# Fitting a minibinder to the sheet and helices of a PqqD family protein

A site that mixes exposed nonpolar side chains with acidic ones asks two things of a binder: to cover the greasy surface, and to leave each charge with either a partner or access to water. The target here, an HPr-rel-A system PqqD family protein from Actinomycetes, poses this problem across a small β-sheet and its neighbouring helices.

Target sequence: MALRFATDVSTASTDYGTVLLDQRSGQYWELNPTATLIIEALLAGQDEAAATDAVVAEFDIDRERAQNDVTQLVAELRASGLAA

Starting minibinder, 72 residues: PSEEEKEEALRRAREILAKAEREGYVWVLIPSGEEFPGYLEYEGTVAKVPLTEERKEQILEALYKIILKRLQ

Modelled complex:
Amino acid sequence: MALRFATDVSTASTDYGTVLLDQRSGQYWELNPTATLIIEALLAGQDEAAATDAVVAEFDIDRERAQNDVTQLVAELRASGLAA
Amino acid sequence: PSEEEKEEALRRAREILAKAEREGYVWVLIPSGEEFPGYLEYEGTVAKVPLTEERKEQILEALYKIILKRLQ
């Protein structure tokens, strides 16, 4: 099932990664480079498999680890109310 | 953007950042427990990272940009 972000979720770059802000709640997070890549893929409408492939290509890590990274990040976004 | 829009965006960005300033750290999403320099505390995909002046300036500018774009 495709990830849907909360209304008004937006990002901007920093030297350390990315800031993700839910403008309705005022809740924000900073994302490290791995999380940034995952979030950018998902915001562009890609599925979790495609985000996993992007992590593998960029960071040269095992696909199982990359898949677990994507899964855990999506779960955190849902638990935090940033996505459904 | 107008001067009023810029002032409002900055005010909102400072309000959002104020919590982190009181606590001295920011929450960072770090999948797979990837180590993040200077973290204070770490639980799963989330770490506390000290709010240095440089990091604070970066976050403030990022928040400002996001908010200003919406006000336009």

All structures and changes in binding described here are computed, with nothing measured at the bench.

In the starting model, the binder's first strand pairs with the target's backbone at Glu30 and Asn32. Its second helix lies across target Val19, Leu21 and Tyr28, while its loops reach the target's helices. Each round modifies the incumbent, the best design so far, and edits are carried forward only when they produce a new incumbent.

## Round 1: positions 67 and 70

The second helix receives valine in place of Ile67, which rests on target Leu21, and threonine in place of Arg70, which forms a salt bridge with target Asp8.

Predicted affinity is about the same. Val67 only grazes target Leu21, and Thr70 hydrogen-bonds to target Gln23, perhaps offsetting the lost salt bridge.

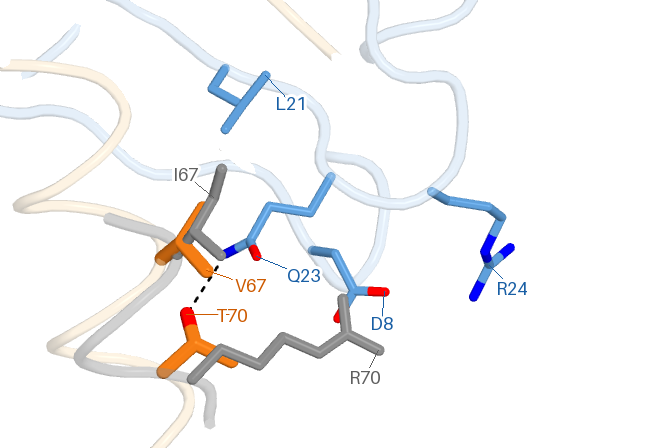
Threonine in place of Arg70 and valine in place of Ile67, with old side chains gray, new ones orange, and target Asp8, Leu21, Gln23 and Arg24 blue. Only one of the repeated predictions is pictured each time, with dashes for its possible hydrogen bonds; the text follows the consensus of the predictions, so the two can differ.

## Round 2: positions 30 and 31

A binder loop takes glutamine in place of Ile30, which touches target Asn32, and phenylalanine in place of Pro31, which meets target Thr34, Ala35 and Asp69.

The variant scores level with the incumbent. Phe31 extends to target Gln72 and Leu73, while Gln30 nearly loses contact. Covering more surface does not guarantee a gain.

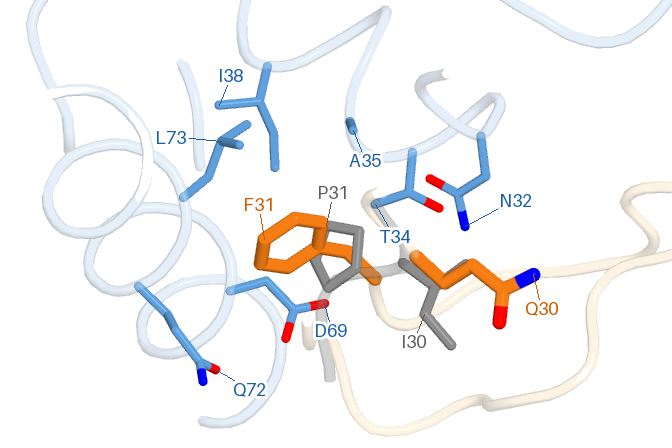
Phenylalanine in place of Pro31 and glutamine in place of Ile30, near target Asn32, Thr34, Asp69 and Leu73.

## Round 3: positions 62 and 70

This round puts serine in place of Ala62, which sits against target Val19, and leucine in place of Arg70, the partner of target Asp8.

The modelled interaction hardly changes in strength. Ser62 adds contact with target Tyr28, and Leu70 lies against target Ser10 and Gln23. Again the salt bridge appears dispensable.

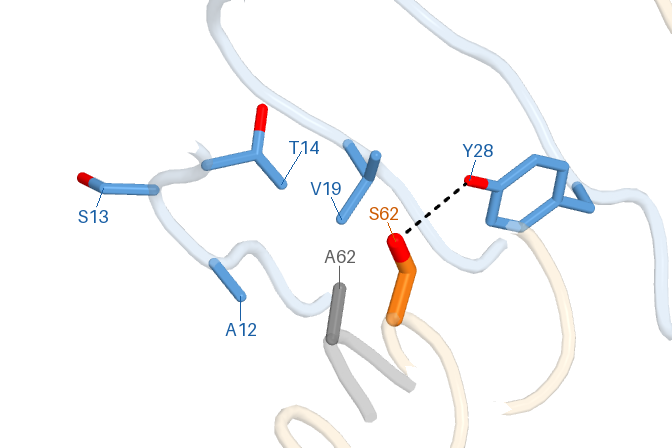
Serine in place of Ala62, beside target Val19 and Tyr28.

## Round 4: positions 20 and 27

The edits are serine in place of Ala20, a first-helix residue that brushes target Tyr28, and lysine in place of Trp27, a first-strand residue lying against target Trp29.

Predicted affinity is far higher, and this becomes the incumbent. Ser20 hydrogen-bonds to target Tyr28, while Lys27 preserves the contact with target Trp29 and the backbone pairing with target Glu30. The new bond may help, as may a positive charge near an acidic surface, but the two edits are not separated.

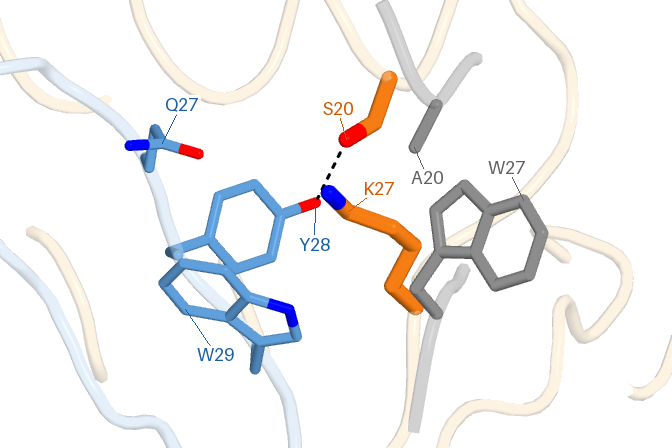
Lysine in place of Trp27 and serine in place of Ala20, with target Gln27, Tyr28 and Trp29.

## Round 5: positions 27 and 63

Next come tyrosine in place of Lys27, alongside target Trp29, and proline in place of Leu63, which covers target Leu21 and Tyr28.

The design scores far below the incumbent, and its placement on the target cannot be predicted reliably. Proline lacks the backbone NH that a helix uses, so it may disrupt the second helix, though the tyrosine could contribute too.

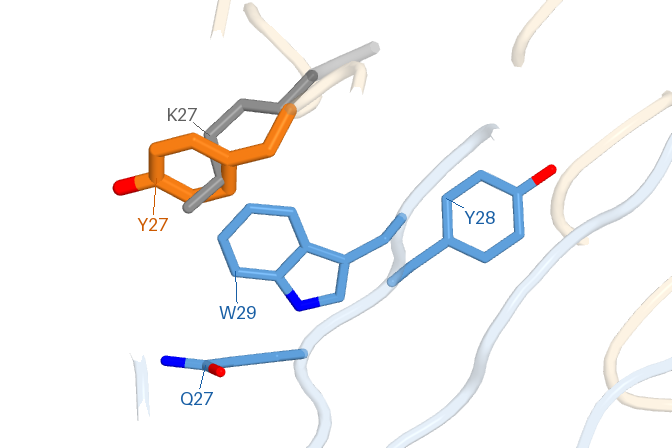
Tyrosine in place of Lys27, with target Gln27, Tyr28 and Trp29.

## Round 6: position 20

The sole edit is leucine in place of Ser20, the hydrogen-bond partner of target Tyr28.

The modelled interaction gets weaker. Leu20 touches the tyrosine without bonding to it, and binder Ile16 loses its own contact with that residue. A small polar side chain seems to suit this spot.

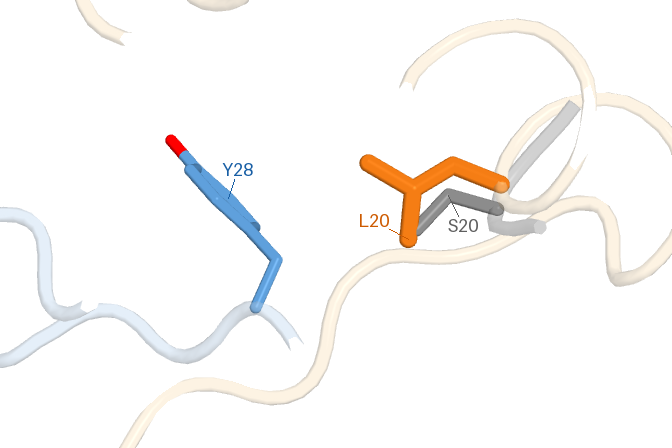
Leucine in place of Ser20, next to target Tyr28.

## Round 7: positions 29 and 45

The binder takes isoleucine in place of Leu29, a strand residue nestled against target Trp29, Leu31 and Leu73, and asparagine in place of Thr45, a loop residue touching target Gln72.

Predicted affinity holds steady. Ile29 loses target Leu73, and Asn45 shifts to target Glu76. Isoleucine keeps the other nonpolar contacts and the backbone pairing, which probably suffices.

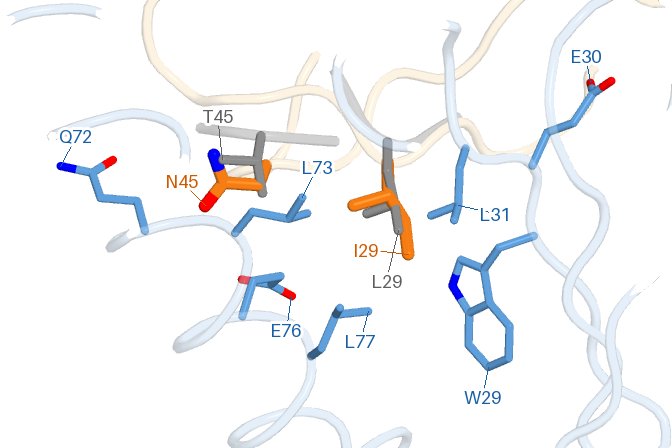
Isoleucine in place of Leu29 and asparagine in place of Thr45, near target Trp29, Leu31, Gln72, Leu73 and Glu76.

## Round 8: positions 63 and 66

Isoleucine in place of Leu63, over target Leu21 and Tyr28, accompanies serine in place of Ile66, which fills a patch formed by target Ser10, Thr11, Ala12, Leu21 and Gln23.

This pair scores below the incumbent. Ile63 loses target Leu21, and Ser66 hydrogen-bonds to target Ser10 but covers less of the patch. The polar bonds apparently fail to repay the lost packing.

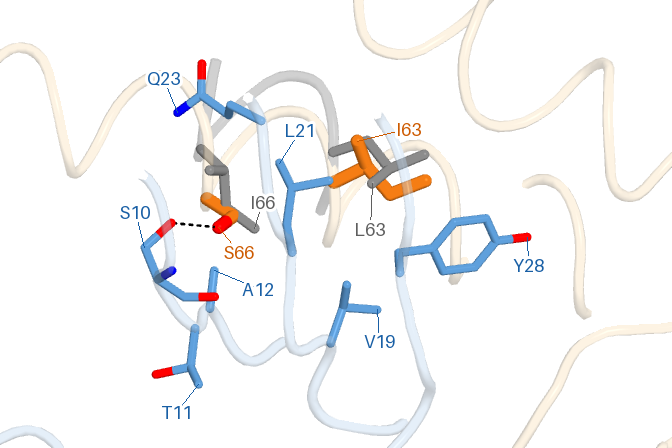
Serine in place of Ile66 and isoleucine in place of Leu63, facing target Ser10, Ala12, Leu21 and Tyr28.

## Round 9: position 66

Serine in place of Ile66 now appears alone, on the same patch between target Ser10 and Leu21.

Predicted affinity is lower. The hydrogen bond to target Ser10 forms again, but packing against target Thr11 and Ala12 is gone. This edit is enough to cause a loss, probably because serine is too small and polar for the space.

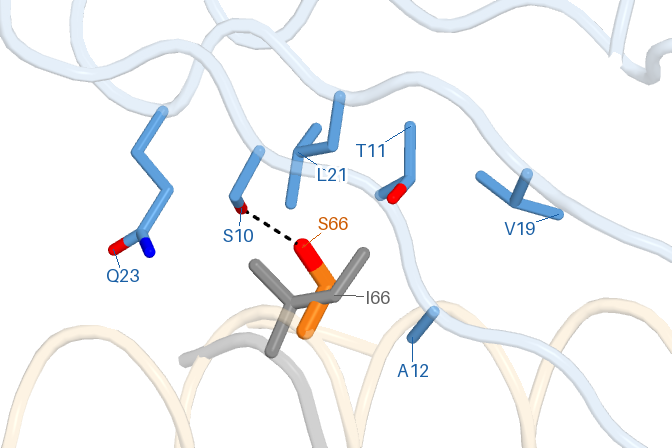
Serine in place of Ile66, with target Ser10, Thr11, Ala12 and Leu21.

## Round 10: positions 16 and 29

Glutamate goes in place of Ile16, which touches target Leu21, Gly26 and Tyr28 from the first helix, and also in place of Leu29, which meets target Trp29, Leu31 and Leu73.

The result is a weaker modelled interaction. Glu16 retains only target Gly26. Glu29 keeps its backbone bonds but loses target Trp29 and approaches target Glu76. Lost nonpolar contact and charge repulsion are both plausible causes.

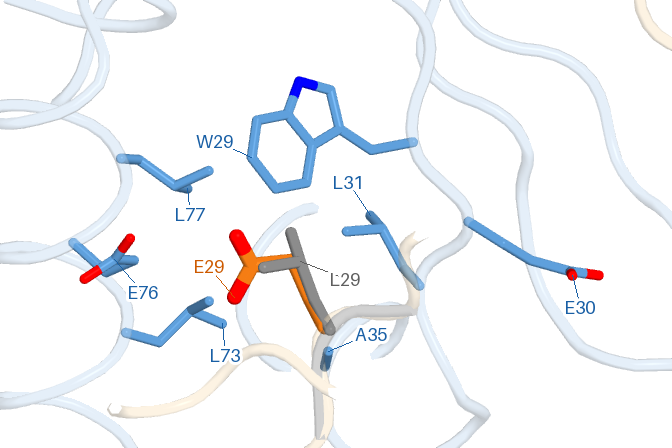
Glutamate in place of Leu29, among target Trp29, Leu31, Leu73 and Glu76.

## Round 11: positions 54 and 66

The second helix gets aspartate in place of Glu54, which hydrogen-bonds to target Tyr16, and methionine in place of Ile66, on the patch around target Ala12 and Leu21.

The variant scores above the incumbent and replaces it. Asp54 keeps the hydrogen bond. Met66 additionally reaches target Val19, and its backbone bonds to target Gln23. A longer, flexible side chain may fit the patch well, although either edit could be responsible.

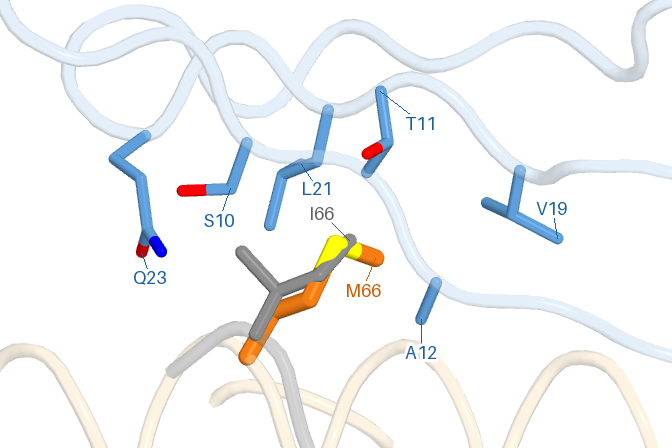
Methionine in place of Ile66, over target Ser10, Ala12, Val19, Leu21 and Gln23.

## Round 12: position 45

Asparagine in place of Thr45, which leans on target Gln72, is tried by itself.

There is little change in predicted affinity. Asn45 again moves to target Glu76, apparently an even trade of contacts.

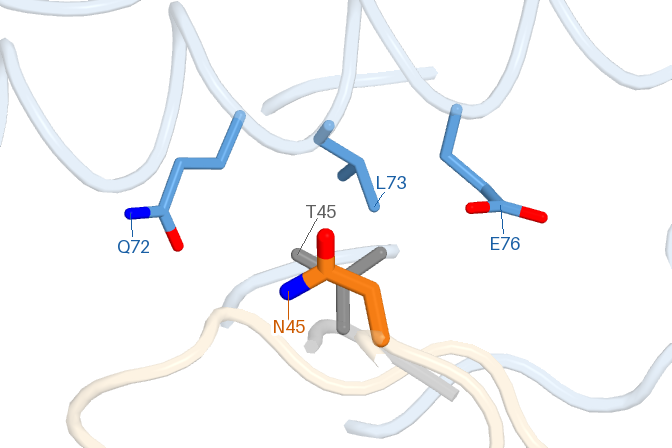
Asparagine in place of Thr45, near target Gln72, Leu73 and Glu76.

## Round 13: positions 55 and 66

This round has isoleucine in place of Arg55, which touches target Tyr16 and forms a salt bridge with target Glu30, and glutamate in place of Met66, which covers the patch including target Val19 and Leu21.

The modelled interaction gets much weaker. Ile55 makes no lasting contact, while Glu66 bonds to target Ser10 but loses target Thr11 and Val19. Removing a salt bridge and pressing a charge against nonpolar surface could each be costly.

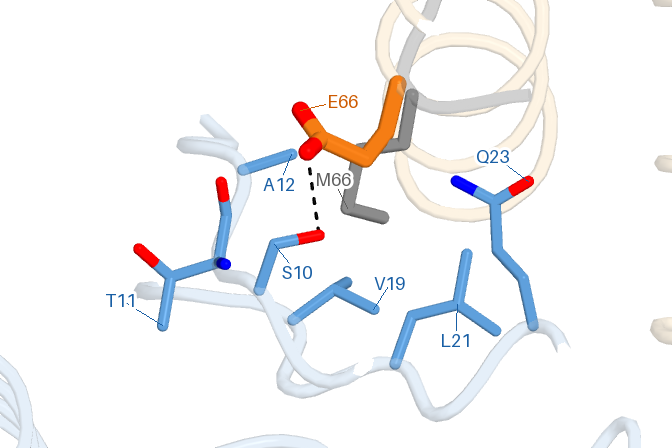
Glutamate in place of Met66, with target Ser10, Ala12, Val19 and Leu21.

## Round 14: position 32

A loop receives histidine in place of Ser32, which only skims target Asp69 in the incumbent.

The two designs score about alike. His32 makes just glancing contact with target Arg65 and Asp69, so the larger side chain seems to add little.

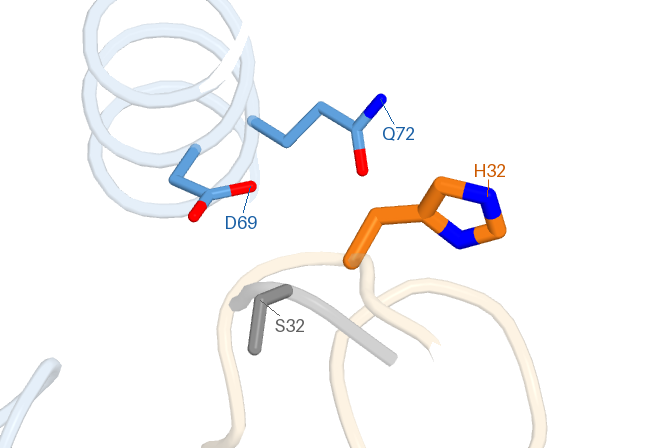
Histidine in place of Ser32, near target Asp69 and Gln72.

## Round 15: positions 34 and 54

Leucine in place of Glu34, a loop residue in light contact with target Asn32 and Thr34, joins methionine in place of Asp54, the partner of target Tyr16.

Predicted affinity stays roughly where it was. Leu34 has no consistent contact, and Met54 gives up the hydrogen bond, which suggests that neither acidic side chain is essential.

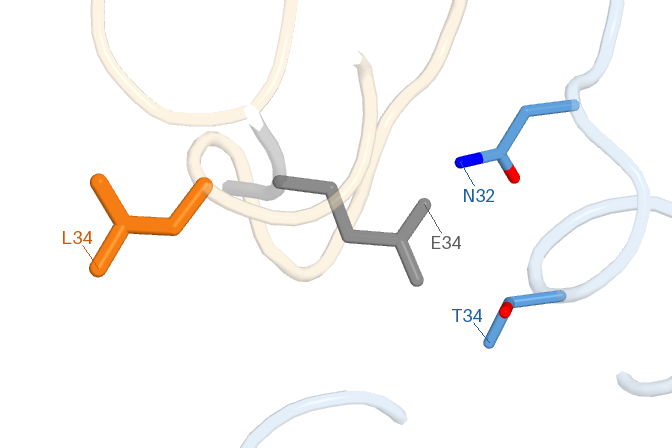
Leucine in place of Glu34, with target Asn32 and Thr34.

## Round 16: positions 45 and 66

Isoleucine goes in place of Thr45, beside target Gln72, and in place of Met66, over target Ala12, Val19 and Leu21.

The variant scores on a par with the incumbent. Ile45 adds target Leu73 and Glu76, while Ile66 loses target Val19. The effects may cancel, or both may be small.

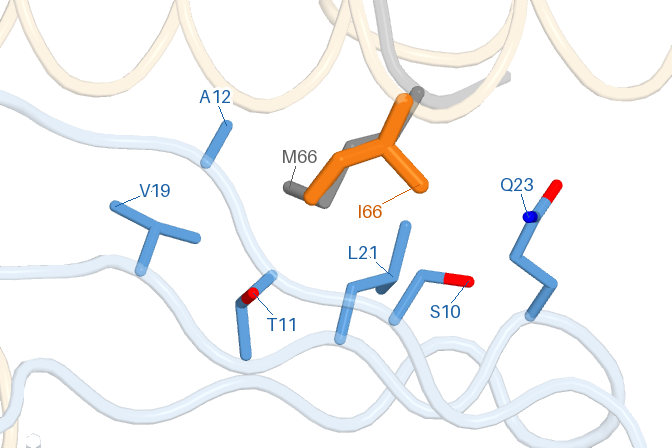
Isoleucine in place of Met66, facing target Ala12, Val19 and Leu21.

## Round 17: positions 30 and 70

The edits are valine in place of Ile30, against target Asn32, and glutamate in place of Arg70, paired with target Asp8.

The modelled interaction is about as strong as before. Val30 keeps its contact, and Glu70 sits near the like charge of target Asp8. Water around this end of the helix may soften the repulsion.

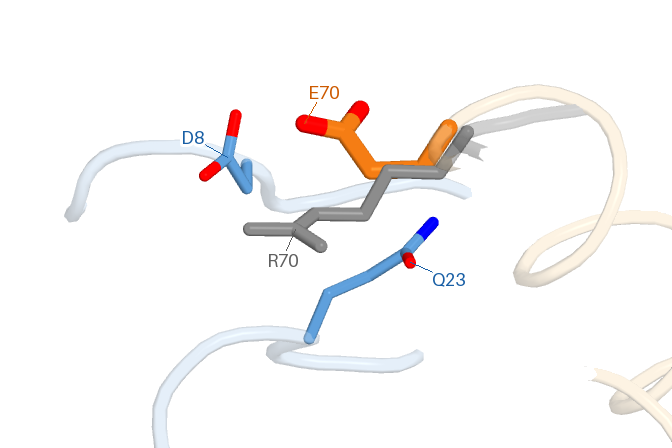
Glutamate in place of Arg70, beside target Asp8 and Gln23.

## Round 18: position 28

The first strand takes asparagine in place of Val28, which lies against target Glu30.

Predicted affinity is higher, making this the incumbent. Asn28 touches the same glutamate, and binder Leu29 loses its backbone bond to target Asn32. An amide may be a better neighbour for a carboxylate, but the contacts do not explain the gain.

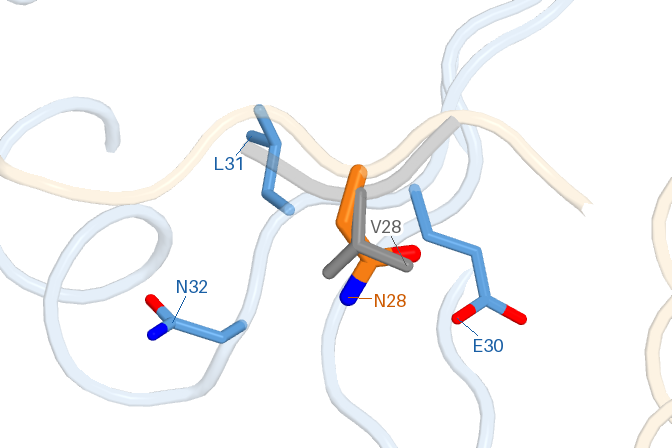
Asparagine in place of Val28, with target Glu30, Leu31 and Asn32.

## Round 19: positions 12 and 62

Histidine in place of Arg12, which grazes target Gln23, Ser25 and Gly26 from the first helix, comes with serine in place of Ala62, against target Val19.

The design scores below the incumbent. His12 makes no stable contact, and Ser62 still meets target Val19. The same serine is tolerated in round 3, which points toward the loss of Arg12, though the designs differ elsewhere.

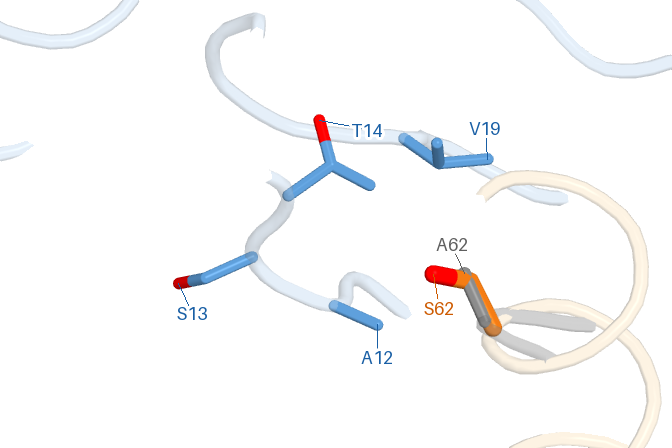
Serine in place of Ala62, near target Ala12, Thr14 and Val19.

## The best design

The design from round 18 is the best overall, with predicted affinity far higher than the start and a confidently modelled interface. It carries Ser20, Lys27, Asn28, Asp54 and Met66.

Final sequence: PSEEEKEEALRRAREILAKSEREGYVKNLIPSGEEFPGYLEYEGTVAKVPLTEDRKEQILEALYKMILKRLQ

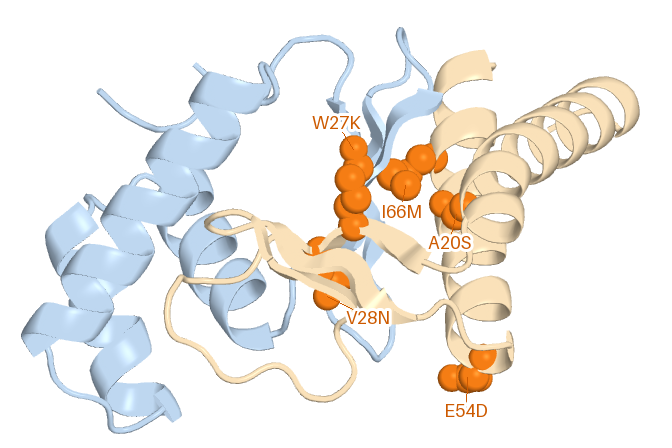
The whole final complex, with the target pale blue, the binder pale orange, and side chains that differ from the start as orange spheres.

## What this target wants from a binder

The predictions favor a binder strand paired with the backbone of target Glu30, carrying asparagine at position 28 and leucine or isoleucine at 29 to cover target Trp29 and Leu31. They also favor a small hydrogen-bonding serine at binder position 20, facing target Tyr28, together with lysine at 27.

On the binder's second helix, position 66 is best served by a sizeable nonpolar side chain, methionine or isoleucine. The best design also retains Ile16 and Leu63 against target Tyr28, Arg55 opposite target Glu30, and Arg12, although the evidence for these comes only from paired edits. Binder positions 30, 31, 32, 34, 45, 54, 67 and 70 tolerate the replacements tried.

The predictions argue against serine at binder position 66 and bulky leucine at 20. With less certainty, they also disfavor proline within the second helix and glutamate at 16, 29 or 66, where the binder covers nonpolar surface.